# Minibinder mutations against bacterial S-adenosylmethionine decarboxylase proenzyme

Target sequence: MSHVGVHCLIELYGCPHEYLDDHALIQRLLREAAENAGATWLGQCSHRFEPQGVTALGLLAESHITVHTWPELGYAAADCFTCGDQAVAEDACKYLARELKATRTTLVRIPRALGLMPAEIEGINPADAHMCTHTVEVEEYTDAAVHSGL

Starting binder: GGLSLSEEEIEELASAARTGDREAAEDFLRRLRERADGFEDESDRLFFAAQADQFSSYAEAALAYRSSPDGREAADELIDAMESYFRRIRRRLS

Here is the predicted structure of the unmutated complex.
């Protein structure tokens, strides 16, 4: 079997506005999330939006970690793609959820063949592609956080 | 092309994933990689390449779920998540 990576994508709900609009905090937490999970941090780029919100990307040795924030919604979206041990990507995403004080999260964990076209990986077993939802707590909705864009 | 997927690209990606059209999904991934290589600004290139990786992950997972008799609902849910995610990014980056 070719070596595969893991991509974890997480949505964070109910995060404090001041955390999500804090450019320096977002940059620091992104690096901490990656390094505490065991990834090798190579560099970062980020952007602060007007009137609010942050996008940041961390370059890791063989992968990446990103976060986008919508302080006006109490919402952030993050992802971490790593090669090898699936715990690294998931741990990084869970770190962000804790430190940004999310009250509810959704997490999707996707095993991948890094750098390979899907057609080169025959017989992908659906059991290898897992979807999980992780709800932290929902009883502290904000009005903005309840409005769905479905 | 800008730094994000266009609305048309998001809709086409979602359609390929919903119909199980692996060839169309692979073609989109190839084109996204080519577009990423065309950015002159390194920050722009990295942000766009991350979106291409995210698309590849969603598409691969959706196609895998869809190939299973019990996986169609999971695939559709994943595709809905994919669409929502990329539309949020598009709005943020436009």
């Amino acid at each position: 079997m070719s070596h595969v990576g893991v991509h974890c994508l997480i949505e964070l709900y109910g995060c404090p506005h001041e955390y999500l609009d804090d450019h320096a905090l977002i940059q620091r937490l992104l690096r901490e999330a990656a390094e505490n999970a065991g990834a090798t941090w190579l560099g970062q780029c980020s952007h602060r939006f007007e009137p609010q919100g942050v996008t940041a990307l961390g370059l890791l040795a063989e992968s990446h970690i990103t976060v986008h924030t919508w302080p006006e919604l109490g919402y952030a979206a993050a992802d971490c793609f790593t090669c090898g041990d699936q715990a690294v990507a998931e741990d990084a995403c869970k770190y962000l959820a804790r430190e940004l004080k999310a009250t509810r999260t959704t997490l999707v964990r996707i095993p991948r063949a890094l750098g390979l076209m899907p057609a080169e990986i025959e017989g992908i077993n659906p059991a290898d592609a897992h979807m999980c939802t992780h709800t932290v707590e929902v009883e502290e909705y904000t009005d903005a956080a309840v409005h769905s864009g479905l | 092309g800008g730094l994000s997927l266009s609305e048309e690209e998001i809709e086409e990606l979602a359609s390929a994933a919903r119909t199980g059209d692996r060839e169309a999904a692979e073609d989109f991934l190839r084109r996204l990689r080519e577009r990423a290589d065309g950015f002159e600004d390194e920050s722009d290139r990295l942000f766009f390449a991350a979106q291409a990786d995210q698309f590849s992950s969603y598409a691969e997972a959706a196609l895998a779920y869809r190939s299973s008799p019990d996986g169609r609902e999971a695939a559709d849910e994943l595709i809905d998540a994919m669409e929502s995610y990329f539309r949020r990014i598009r709005r943020r980056l436009s």

All structures here are computed, and every statement about binding is inferred from them rather than measured.

## Trial 1: A50N + A61L + A74W + R92Q

Predicted affinity falls sharply from the start, and the complex cannot be modelled reliably. In the starting binder, Ala50 and Ala61 rest against target His64 and Ile110, while Arg92 lies against target Phe49 and Trp70 and forms a salt bridge with Glu72. Crowding or the lost charge could be responsible.

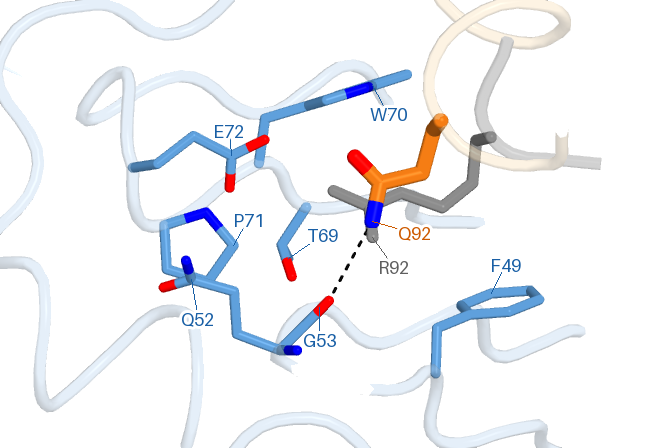
R92Q near target Phe49, Trp70 and Glu72, with the old side chain gray, the new one orange and target residues blue. Here and below, any dashes link polar atoms that lie close in one sampled model; some don't hold up in repeat predictions, and the text doesn't count them.

## Trial 2: Y65V + S68R + A81S + L93H

These mutations are expected to enhance affinity and are kept. The binder shifts, giving up Tyr65's hydrogen bonds to the backbone of target Ala129–Met131 and Ser68's contact with target Pro126. Binder His93 meets target Phe49 as leucine did, and Ser81 makes no lasting contact. These changes do not explain the gain.

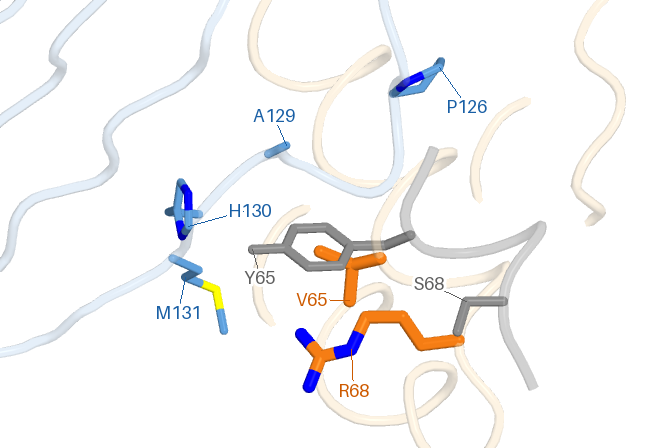
Y65V + S68R near target Pro126, Ala129, His130 and Met131.

## Trial 3: S57G

This variant ranks far worse than the best design so far, with no dependable binding mode. Serine at this position in the binder's third helix hydrogen-bonds to target His7 and Arg112. Glycine lacks the hydroxyl and tends to destabilize helices, and either could contribute.

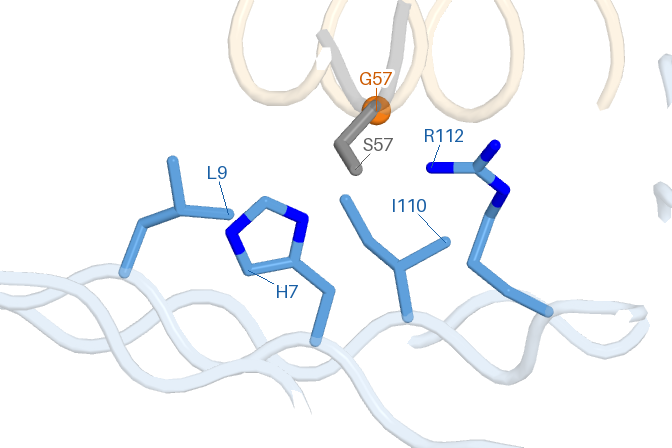
S57G laid onto the earlier pose, near target His7 and Arg112.

## Trial 4: Y58F

The predicted effect is negative. Binder Phe58 contacts target Leu9 as tyrosine did, but the pose moves, and binder Arg92 regains its salt bridge with target Glu72. The tyrosine hydroxyl appears useful, although the contacts do not show why.

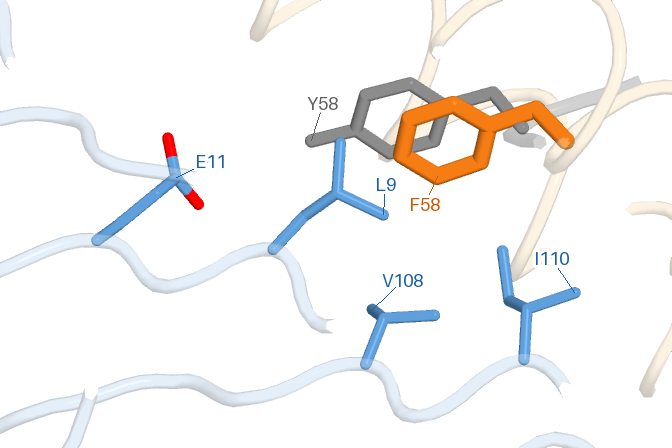
Y58F near target Leu9, Glu11 and Ile110.

## Trial 5: L46V + E60Q + I89W + R92M

The combination is expected to reduce affinity greatly, and the binder's placement becomes uncertain. Glutamine cannot preserve binder Glu60's salt bridge with target Arg112, and methionine lacks Arg92's hydrogen-bonding group. Valine shortens the side chain facing target Leu57, while tryptophan may crowd target His68. No single cause is isolated.

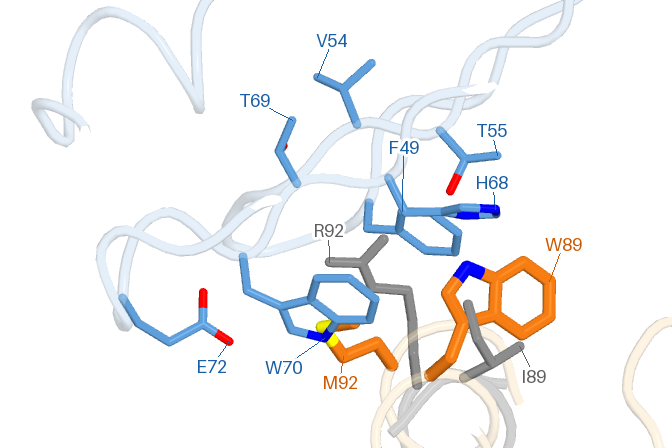
R92M + I89W laid onto the earlier pose, near target Phe49, His68 and Trp70.

## Trial 6: E26R + Y58T + R88K + I89V

Predicted affinity drops steeply, and no reliable complex emerges. Binder Glu26 has no persistent contact to lose, but the other mutations shrink side chains that cover the target: Tyr58 over Leu9, Arg88 over Trp70 and Tyr75, and Ile89 over His68. Poorer packing is a plausible cause.

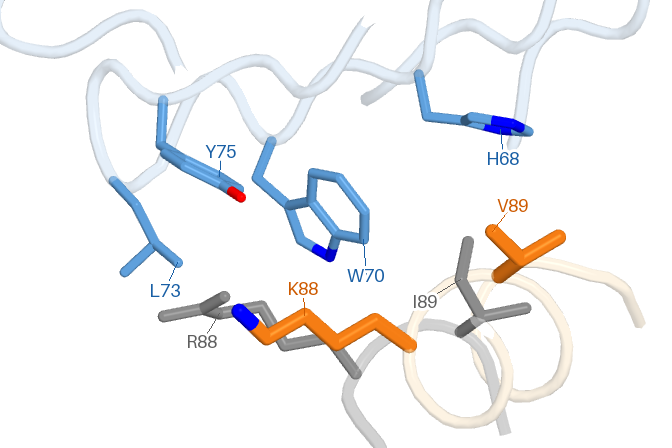
R88K + I89V near target His68, Trp70 and Tyr75.

## Trial 7: Y58V

Alone, this mutation ranks far worse. Binder Val58 only grazes target Leu9 and Ile110. The shifted binder picks up contacts elsewhere, but its Gln54 leaves target Leu9. Phenylalanine's milder penalty suggests that a ring's reach matters here.

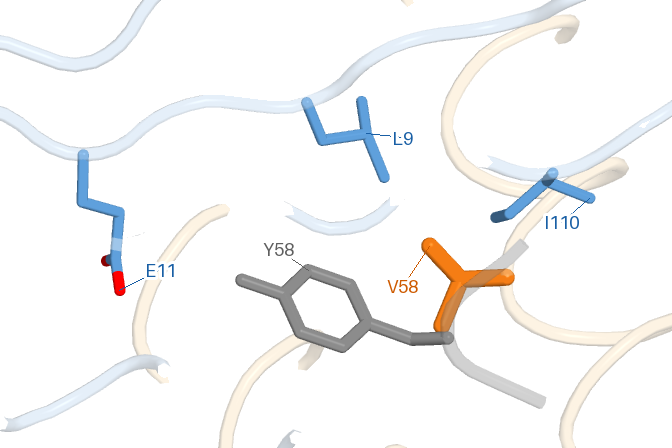
Y58V near target Leu9 and Ile110.

## Trial 8: A64I

Isoleucine here is expected to hurt. It reaches target Thr133, whereas alanine has no steady partner, but binder Leu46 loses contact with target Leu57. The added contact may not repay that loss.

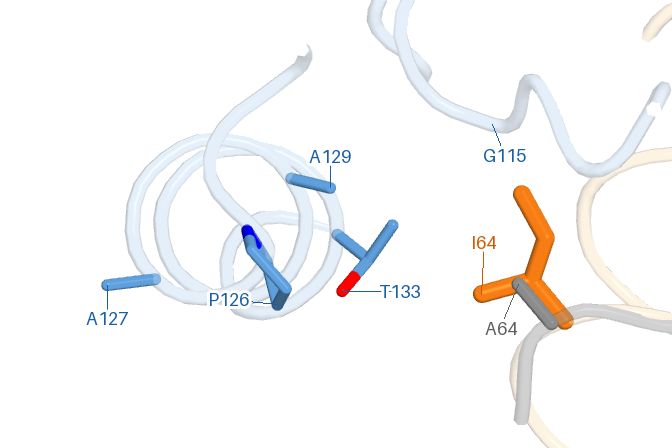
A64I near target Pro126, Ala129 and Thr133.

## Trial 9: Y85L

Predicted affinity rises, and the mutation is carried forward. Tyrosine at this position in the binder's fourth helix contacts target Ala77. With a shift in pose, leucine reaches both Ala77 and Trp70, suggesting that a compact hydrophobic side chain fits this patch better.

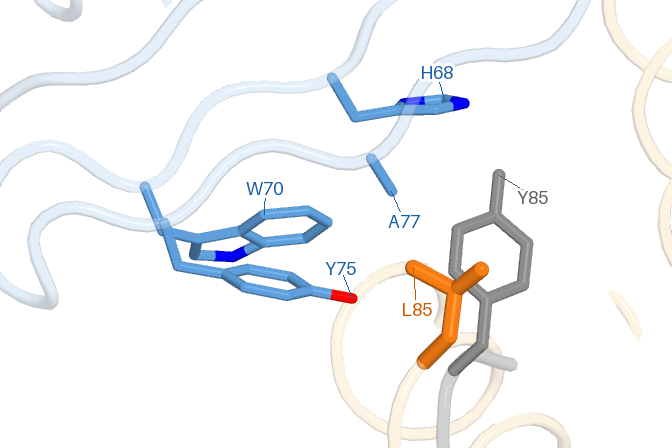
Y85L near target Trp70 and Ala77.

## Trial 10: A52V + A74E + R88L + I89E

This set ranks better and becomes the best design so far. In an adjusted pose, binder Leu88 keeps arginine's contacts with target Trp70 and Tyr75 and adds Leu73, a good hydrophobic match. Binder Glu89 stays against target Trp70 and hydrogen-bonds to His68, which isoleucine cannot do. Binder Val52 and Glu74 make no lasting contact. The individual contributions remain unresolved.

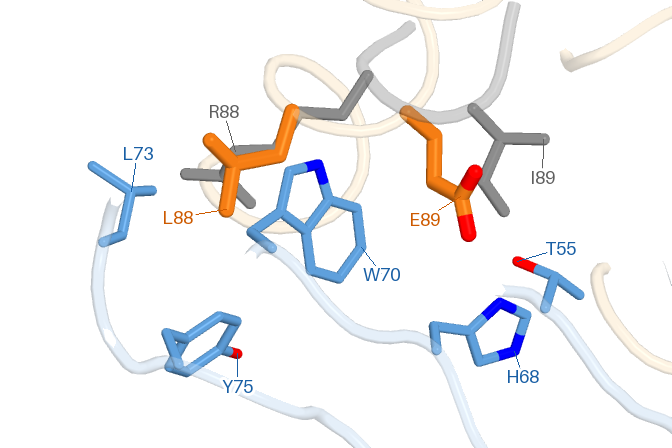
R88L + I89E near target His68, Trp70, Leu73 and Tyr75.

## Trial 11: R33Y + S43A + L78K + R92E

The predicted effect is strongly negative, leaving no well-defined complex. Removing binder Arg33 could relieve repulsion from target Arg112, and binder Ser43 has little contact to lose. However, L78K puts a charge where leucine meets target Val108. R92E reverses the charge of a residue that hydrogen-bonds to target Thr55 and the Thr69 backbone. Either may be costly.

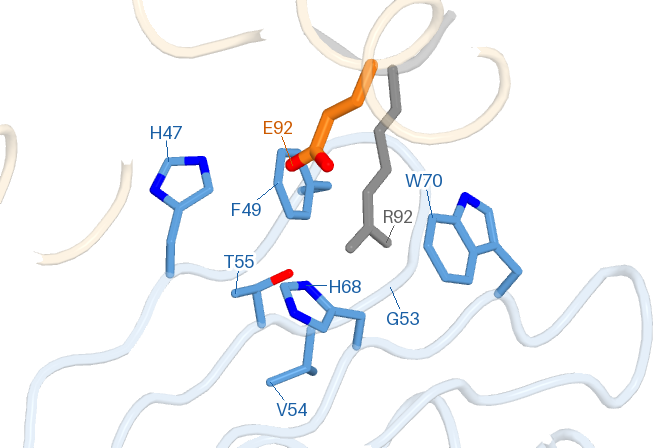
R92E laid onto the earlier pose, near target Phe49, Thr55 and Trp70.

## Trial 12: S43A + Q54E + L78Y + H93R

Together these are expected to reduce affinity substantially. Binder Gln54, which contacts target Leu9, becomes a glutamate close to target Asp79, probably causing repulsion. Binder Arg93 only brushes target Phe49, and Glu89 loses its hydrogen bond to target His68. Binder Tyr78 extends beyond target Val108 to Val136 and Val138 without rescuing the set, while position 43 still just skims target Cys45.

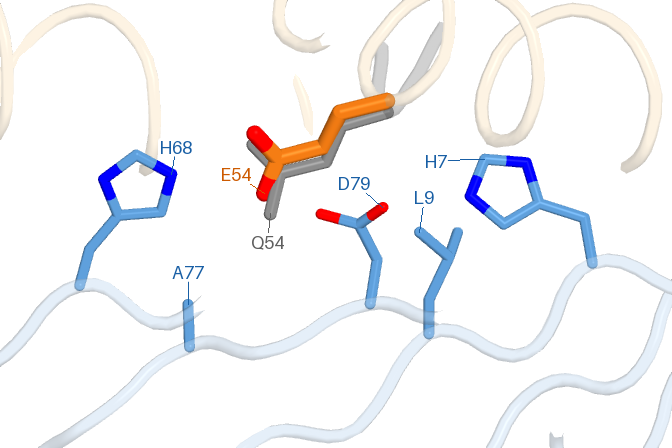
Q54E near target Leu9 and Asp79.

## Trial 13: S56A

Predicted affinity is essentially unchanged, and the mutation is not kept. The pose shifts, but both serine and alanine sit at the edge of contact with target Arg112, suggesting that this hydroxyl contributes little.

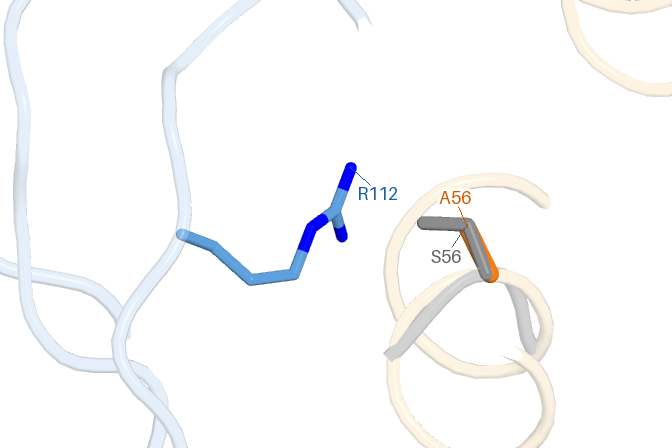
S56A near target Arg112, with the old binder laid onto the new pose.

## Trial 14: R45L + Q54N + L88V + E89Q

The variant ranks far worse. Binder Asn54 gains hydrogen bonds to target His7 and Asp79, and position 45 remains without a steady partner. In the fourth helix, however, Val88 loses target Leu73 and Tyr75, Gln89 lacks the hydrogen bond to target His68, and Leu85 leaves target Ala77. These losses may outweigh the new bonds.

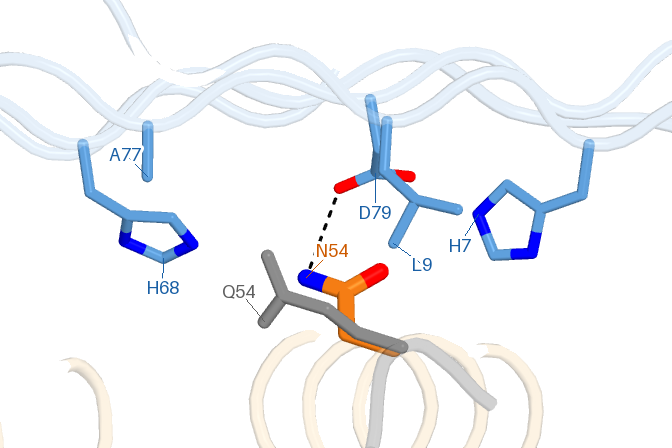
Q54N near target His7, Leu9 and Asp79.

## Trial 15: D53G + A61V + E74D + L88S

A large fall in affinity is predicted, and the binding mode is unclear. Serine removes binder Leu88's hydrophobic cover of target Trp70, Leu73 and Tyr75. Binder Asp53 and Ala61 contact the target only lightly, and Glu74 has no steady partner, but glycine may weaken the helix and valine may crowd target Ile110. The causes cannot be separated.

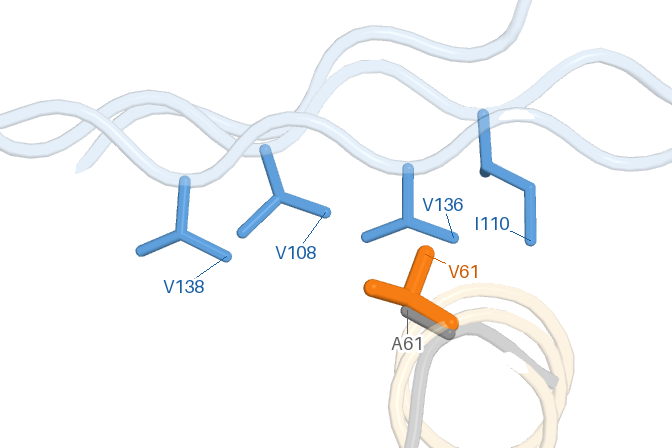
A61V laid onto the earlier pose, near target Val108, Ile110 and Val136.

## Final design

The overall best comes from trial 10 and also carries the mutations of trials 2 and 9. It ranks far better than the start, with a confidently predicted interface.

Final sequence: GGLSLSEEEIEELASAARTGDREAAEDFLRRLRERADGFEDESDRLFFAAQVDQFSSYAEAALAVRSRPDGREEADELIDSMESLFRLERRRHS

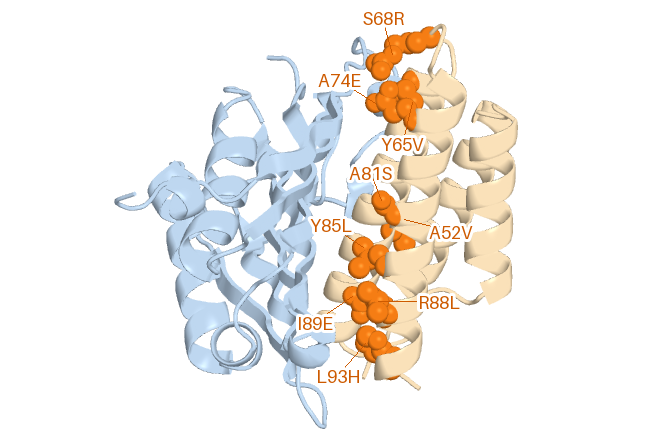
The final complex, with the target pale blue, the binder pale orange and side chains that differ from the start as orange spheres.

## What the target wants from a binder

The predictions favor two binder helices lying across the target's strands. In the third helix, Ser57 supplies hydrogen bonds to target His7 and Arg112, and Tyr58 covers target Leu9 alongside neutral Gln54. Hydrophobic Leu46 and Phe47 meet target Leu59 and the Cys45/Leu57 patch, respectively, although neither is tested alone.

In the fourth helix, the favored arrangement surrounds target Trp70: leucines at 85 and 88, Glu89 hydrogen-bonding to target His68, and Arg92 providing both packing and hydrogen bonds. Binder His93 lies against target Phe49, and Leu78 against target Val108. Of these, only leucine at 85 has support from a single mutation.

The predictions disfavor glycine at binder position 57, phenylalanine or especially valine at 58, and isoleucine at 64. Combined mutations suggest, less firmly, avoiding a negative charge near target Asp79, a smaller side chain at binder position 88, and replacement of Arg92.